User: The target is cystatin-B from Neopterygii: MSLCGGTSDVKEANEKVQQICDNVKEHAEQKANKKFDVFQARSYKTQVVAGTNYFIKVHVGGDEHVHLRVHEQLPHAGGKLELSNIQTSKSHQDPVEYF
The starting antibody Fv is: VH: QVQLVQSGAEVKKPGSSVKVSCKASGGTISNSAISWVRQAPGQGLEWMGWINLIIDLTNYAQKFQGRVIITADESSNTAYMELNSLKSEDTAVYYCAKYELNLKLIDDDDDDEVTEIWGQGTMVTVSS VL: DIVLTQTPLSLPVSLGDQASISCRSSQSVVDSNGNTYLHWYLQKPGQSPKLLIYKVSNRFSGVPDRFSGSGSGTDFTLKISRVEAEDLGVYFCSQDLDGARQTFGAGTKLELK

Backbone model:
Amino acid sequence: MSLCGGTSDVKEANEKVQQICDNVKEHAEQKANKKFDVFQARSYKTQVVAGTNYFIKVHVGGDEHVHLRVHEQLPHAGGKLELSNIQTSKSHQDPVEYF
Amino acid sequence: QVQLVQSGAEVKKPGSSVKVSCKASGGTISNSAISWVRQAPGQGLEWMGWINLIIDLTNYAQKFQGRVIITADESSNTAYMELNSLKSEDTAVYYCAKYELNLKLIDDDDDDEVTEIWGQGTMVTVSS
Amino acid sequence: DIVLTQTPLSLPVSLGDQASISCRSSQSVVDSNGNTYLHWYLQKPGQSPKLLIYKVSNRFSGVPDRFSGSGSGTDFTLKISRVEAEDLGVYFCSQDLDGARQTFGAGTKLELK
Repeated sequence: MSLCGGTSDVKEANEKVQQICDNVKEHAEQKANKKFDVFQARSYKTQVVAGTNYFIKVHVGGDEHVHLRVHEQLPHAGGKLELSNIQTSKSHQDPVEYF
Repeated sequence: QVQLVQSGAEVKKPGSSVKVSCKASGGTISNSAISWVRQAPGQGLEWMGWINLIIDLTNYAQKFQGRVIITADESSNTAYMELNSLKSEDTAVYYCAKYELNLKLIDDDDDDEVTEIWGQGTMVTVSS
Repeated sequence: DIVLTQTPLSLPVSLGDQASISCRSSQSVVDSNGNTYLHWYLQKPGQSPKLLIYKVSNRFSGVPDRFSGSGSGTDFTLKISRVEAEDLGVYFCSQDLDGARQTFGAGTKLELK
């Protein structure tokens, strides 16, 4: 129904977005079946849902990027984070999009 | 014990603006959401918007989009709500409310504790 | 927006009575994981609202067990097993499923006969 909200424009990542990435890094490595020695957030956008989805472009070395979907629960559910999906084998030119 | 203390009552003329402050003591506003809710005299509660301080994300109710600005200053532990182009129907008590968010993962076995704390309210009167 | 309709709007009681307040939502307040985001607040005279029950039936910290919430789908109920003087005030149901965009019912005033 109306659970899927609009998304924001793409913004440059900052230290707060990097903290989100760092907290889900181990799960991202598990889903990608790969260790990331470089894990640097570059850009992101948000989506209003039951909570908030963050779609984050993360540099992982060379031109290789992954895109993360991280879900933040509503406060009355506890406000916790979940890495809900990952896209691998992205380049710096691949846009951050809903997925 | 966390408390939210809001700025004092204000009397404003139509067309002007008001900025209400909401200061936390006994805790931090970092990693929190701060919402703003108003209540006209004798009426119910109306959500205006919030700021998610995990990434400084704001969302506003459609009715207030373009007139409301919600901000926060983490160094002074204070959130703000500014309402522009005031009308007589904006006469209300304005409340801030704080909700704990966190950077913990869902599959963490720690207890999920819900927190919610409200300020005392700020009366804003808009009259000619 | 999700509209919440409370009944009754005024509920006169004597101390010691049971009280029951209904809230109906215009559409589902359940997320894809089965969580239901329907909450109850009490606003005592001259005070800010305070969370009473969250997610249908969970009592907030410090709320006495004479308060209970129930319901499913679009129909929800708050019950007070034995009304005390400190329970008088206005009760609001609320939901925040739609992007944390909170909406409130019109309120039910619990007052002495």
Where do they meet?

Advisor: The antibody covers the target's Leu74–Lys80 loop, adjoining strands, and the helix carrying Lys16 and His27. Numbering is sequential along each chain. All structures and binding changes here are computed, and none is confirmed by measurement.

User: What happens with heavy leucine 53 to isoleucine and light tyrosine 37 to histidine?

Advisor: The design ranks lower than the start. Heavy position 53 loses its backbone hydrogen bond to target Lys16, and the smaller light-chain ring keeps target Leu74 but releases Ala77.

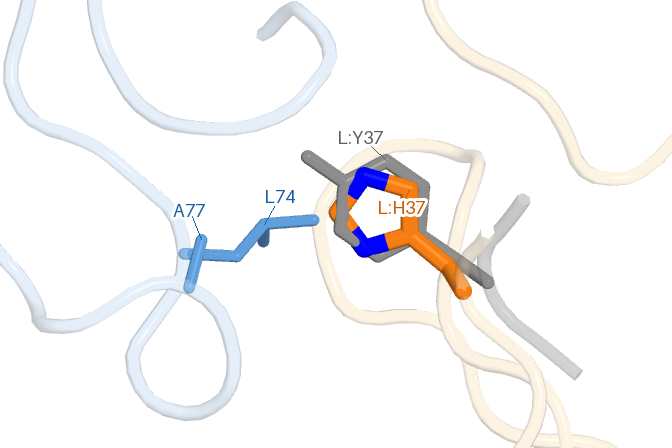
Light tyrosine 37 to histidine near target Leu74 and Ala77, with the old side chain gray, the new orange and the target blue. The close-ups each come from a single predicted structure, whose polar contacts are dashed; some don't hold up in repeat predictions, and the text doesn't count them.

User: And heavy alanine 33 to phenylalanine?

Advisor: This mutation is predicted to strengthen binding, giving us the current lead. Alanine makes no steady contact, whereas phenylalanine reaches from CDR-H1 to target Pro75. Aromatic faces generally suit proline rings, which probably explains the gain. Heavy Trp50 meanwhile trades Pro75 for target Val48.

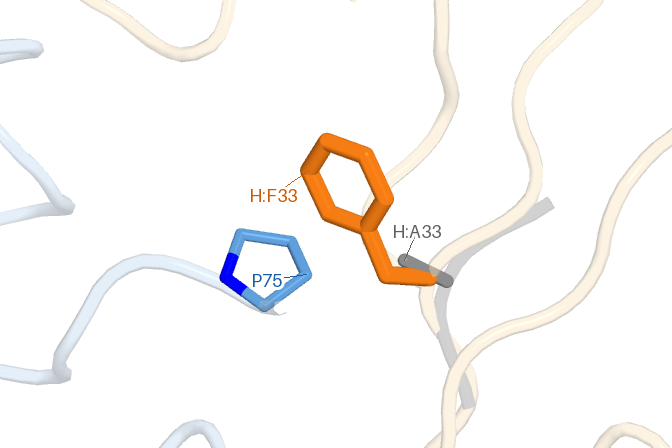
Heavy alanine 33 to phenylalanine beside target Pro75.

User: Heavy leucine 53 to proline, with heavy leucine 57 to aspartate?

Advisor: Predicted affinity is much lower. Proline restricts the CDR-H2 backbone, and the hydrogen bond to target Lys16 disappears. Aspartate gives up leucine's faint contacts with target Thr46, Val48 and Thr52, only grazing Lys11.

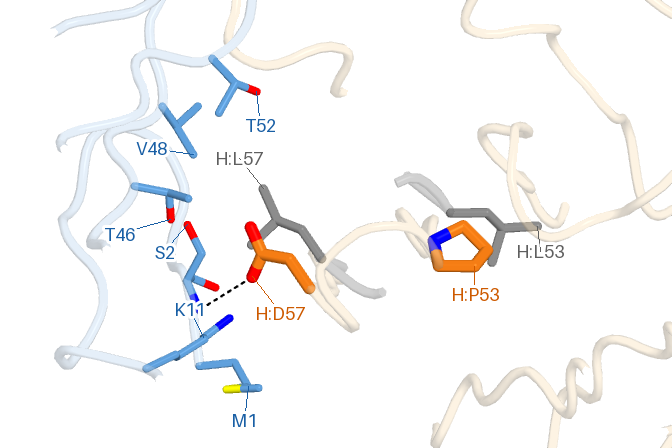
Heavy leucine 53 to proline and leucine 57 to aspartate, with target Lys11, Thr46, Val48 and Thr52.

User: What about heavy isoleucine 54 to glutamate, heavy aspartate 107 to glutamate and light alanine 100 to valine?

Advisor: The predicted effect is strongly negative. No reliable binding arrangement emerges, so the cause is uncertain. Heavy Ile54 lies near target Ile20 and Glu72, where an acid may be unwelcome.

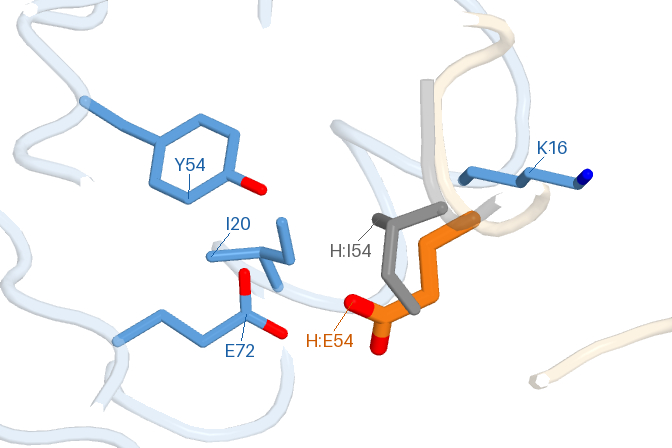
Heavy isoleucine 54 to glutamate, with target Lys16, Ile20, Tyr54 and Glu72.

User: In CDR-H3, heavy isoleucine 106 to phenylalanine, aspartate 107 to tyrosine and aspartate 108 to asparagine?

Advisor: This ranks below the current lead. Tyrosine settles against target His27, but phenylalanine loses isoleucine's packing with target Lys80. Asparagine keeps the backbone bond to that lysine while removing a potentially helpful negative charge.

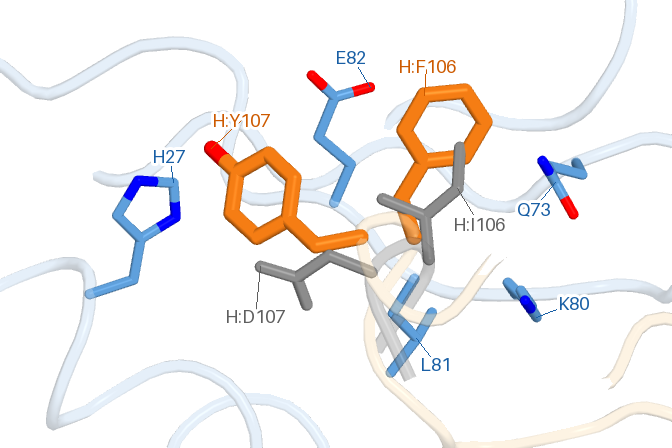
Heavy isoleucine 106 to phenylalanine and aspartate 107 to tyrosine, near target His27, Lys80 and Glu82.

User: Heavy leucine 103 to aspartate, aspartate 107 to asparagine and aspartate 111 to phenylalanine?

Advisor: They are predicted to weaken binding greatly. Heavy position 103 keeps its backbone bond to target Asn23 but loses contact with Leu81, a poor partner for a charge. The other replacements still only brush target His27 and Lys80.

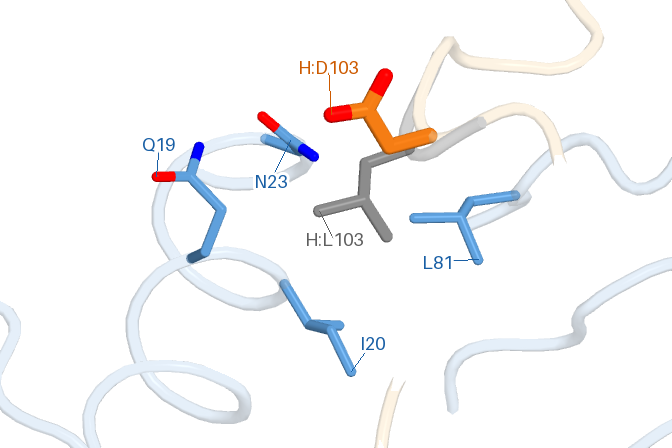
Heavy leucine 103 to aspartate, near target Asn23 and Leu81.

User: How about heavy isoleucine 55 to arginine and light aspartate 98 to glutamine?

Advisor: The design ranks far lower. Arginine forms a salt bridge with target Glu72 but abandons isoleucine's contacts with target Tyr44 and Thr46. Burying a charge may cost more than the bridge returns. The glutamine makes only glancing contacts.

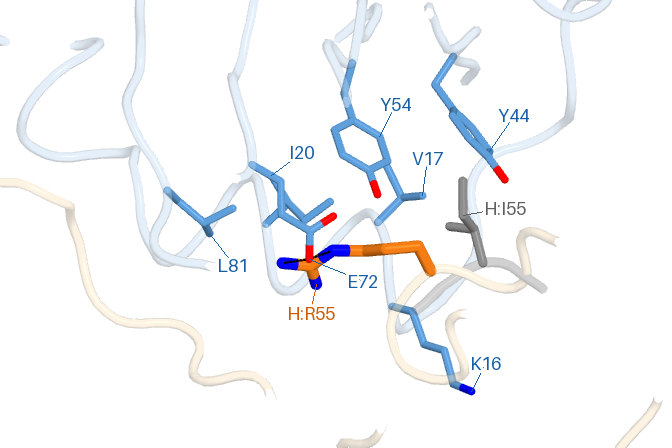
Heavy isoleucine 55 to arginine, among target Ile20, Tyr44, Tyr54 and Glu72.

User: Heavy tyrosine 99 and glutamate 100, both to leucine?

Advisor: Predicted affinity is lower. Heavy Leu99 still meets target Pro75 and His76, though perhaps less snugly than a flat ring, and heavy Leu100 adds little. Light Tyr41 also loses its hydrogen bond to His76.

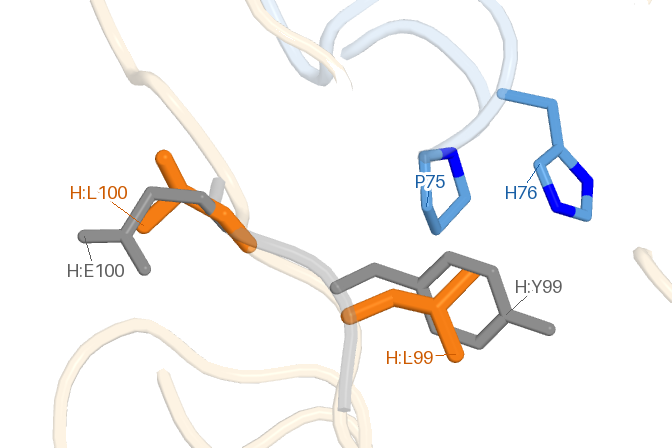
Heavy tyrosine 99 and glutamate 100 to leucine, near target Pro75 and His76.

User: Heavy leucine 53 to methionine with light tyrosine 37 to tryptophan?

Advisor: The predicted effect is negative. Methionine preserves the backbone bond to target Lys16, and tryptophan reaches beyond target Leu74 to His76 and Ala77. These contacts do not explain the drop.

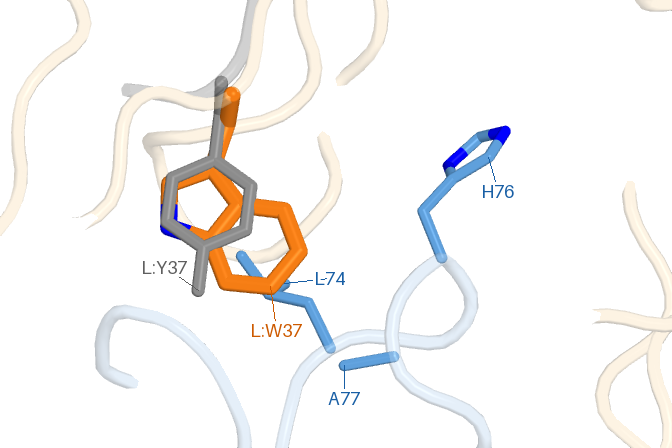
Light tyrosine 37 to tryptophan, with target Leu74, His76 and Ala77.

User: And that same methionine, with heavy tyrosine 99 to phenylalanine and light tyrosine 37 to serine?

Advisor: This design ranks lower too. Phenylalanine retains target Pro75 and His76, but the small serine scarcely reaches target Leu74. That lost packing may contribute, as may the shared methionine.

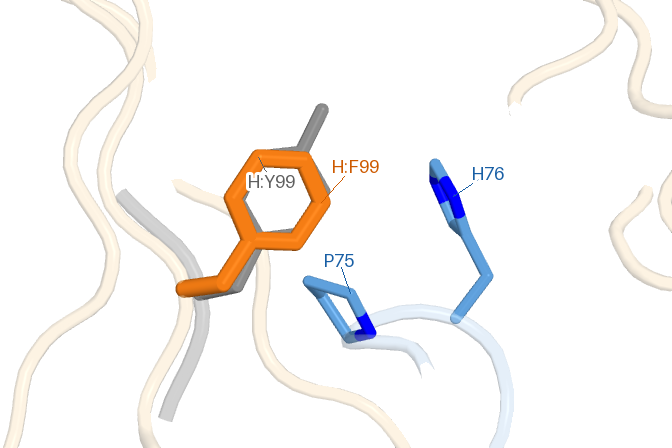
Heavy tyrosine 99 to phenylalanine beside target Pro75 and His76.

User: Heavy phenylalanine 33 to leucine, leucine 101 to glycine and aspartate 111 to serine?

Advisor: Binding is predicted to weaken sharply. Heavy position 33 lets go of target Pro75, and glycine loses a faint contact with target Glu72 while possibly loosening CDR-H3. Serine's new backbone bond to target Lys80 apparently cannot compensate.

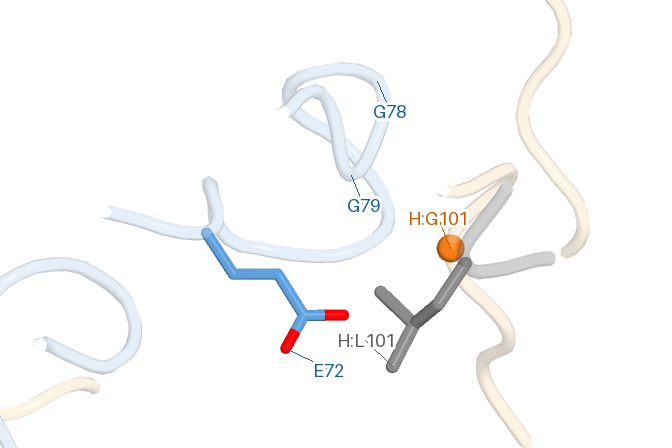
Heavy leucine 101 to glycine, near target Glu72, Gly78 and Gly79.

User: What about heavy isoleucine 54 to leucine, light asparagine 33 to tyrosine and light tyrosine 54 to aspartate?

Advisor: Predicted affinity is higher, and all three mutations join the current lead. Heavy Leu54 turns loose contacts into packing against target Ile20 and Glu72. Where asparagine had no steady partner, light Tyr33 lies against target His71, Gln73 and Glu82, hydrogen-bonding to the last. Light Asp54, in the framework, replaces a passing contact with a hydrogen bond to target His76. Any of them could be responsible.

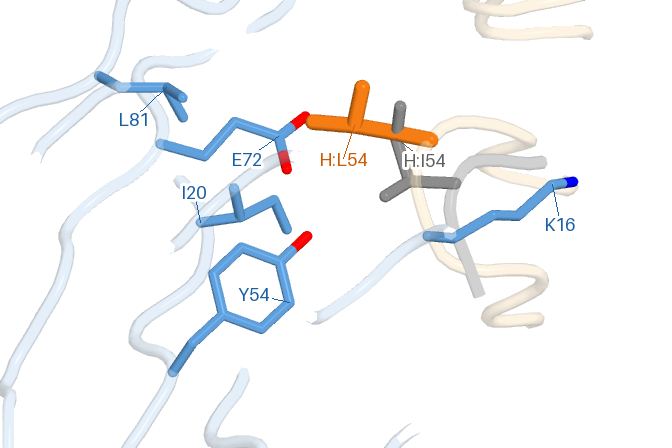
Heavy isoleucine 54 to leucine, with target Ile20 and Glu72.

User: Heavy asparagine 52 to aspartate and aspartate 107 to glutamate?

Advisor: The predicted effect is positive, so both enter the current lead. The longer glutamate packs and hydrogen-bonds with target His27, which aspartate only skims. Heavy Asp52 swaps a hydrogen bond to target Glu72 for a close like charge. That looks unfavorable, so glutamate is the likelier contributor, though neither is isolated.

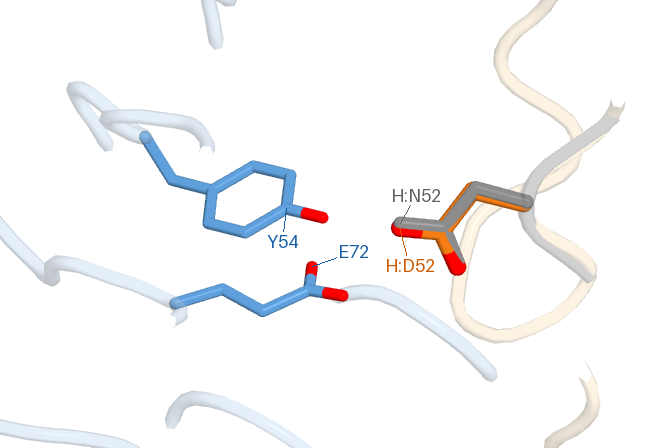
Heavy asparagine 52 to aspartate, near target Tyr54 and Glu72.

User: Light aspartate 54 to serine and light leucine 97 to glycine?

Advisor: The pair is predicted to weaken binding. Serine loses the hydrogen bond to target His76, and glycine has no side chain to cover target Ala50. Light Tyr33 also slips off target His71 and Glu82.

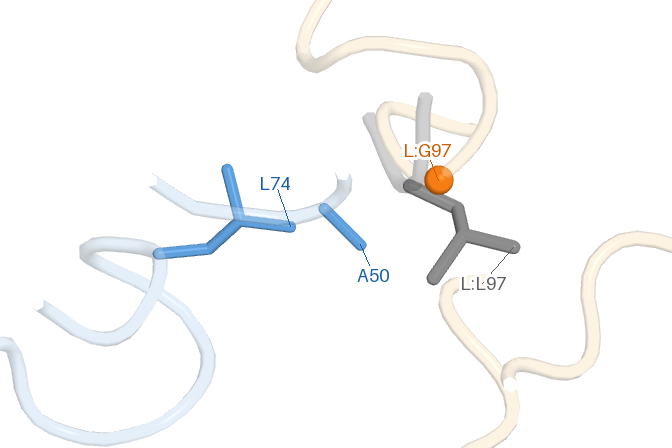
Light leucine 97 to glycine, near target Ala50 and Leu74.

User: And heavy phenylalanine 33 to leucine alone?

Advisor: It ranks far lower. Leucine hardly reaches target Pro75, and heavy Tyr99 and light Tyr33 lose contacts too. This single mutation suggests that the aromatic ring steadies the wider interface.

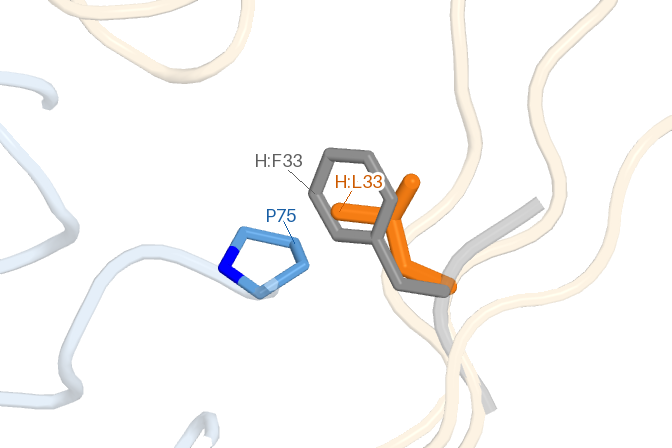
Heavy phenylalanine 33 to leucine beside target Pro75.

User: Which design is best overall?

Advisor: The one carrying heavy Phe33, Asp52, Leu54 and Glu107 with light Tyr33 and Asp54. It ranks far above the start, with a confidently predicted interface.

Its sequence is: VH: QVQLVQSGAEVKKPGSSVKVSCKASGGTISNSFISWVRQAPGQGLEWMGWIDLLIDLTNYAQKFQGRVIITADESSNTAYMELNSLKSEDTAVYYCAKYELNLKLIEDDDDDEVTEIWGQGTMVTVSS VL: DIVLTQTPLSLPVSLGDQASISCRSSQSVVDSYGNTYLHWYLQKPGQSPKLLIDKVSNRFSGVPDRFSGSGSGTDFTLKISRVEAEDLGVYFCSQDLDGARQTFGAGTKLELK

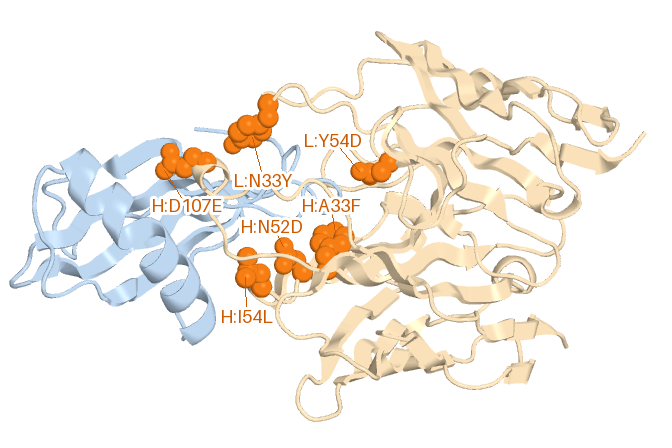
The final complex, with the target pale blue, the antibody pale orange and the mutated side chains as orange spheres.

User: So what does this target want?

Advisor: The predictions most clearly favor an aromatic ring at heavy 33 against target Pro75. With less certainty, they favor surrounding target His76 with heavy Tyr99 and a hydrogen-bonding acid at light 54, and placing light Tyr33 by target Glu82, light Tyr37 by Leu74 and light Leu97 by Ala50.

On the heavy chain, they favor hydrophobic residues at 53–55, 57, 103 and 106, acids near target Lys16 and Lys80, and a glutamate long enough to reach target His27. Backbone bonds from CDR-H3 to target Leu81 persist in the best design.

They disfavor shrinking heavy Phe33, and designs that put charges into those hydrophobic positions or replace heavy Leu53 all rank lower, although those mutations never appear alone.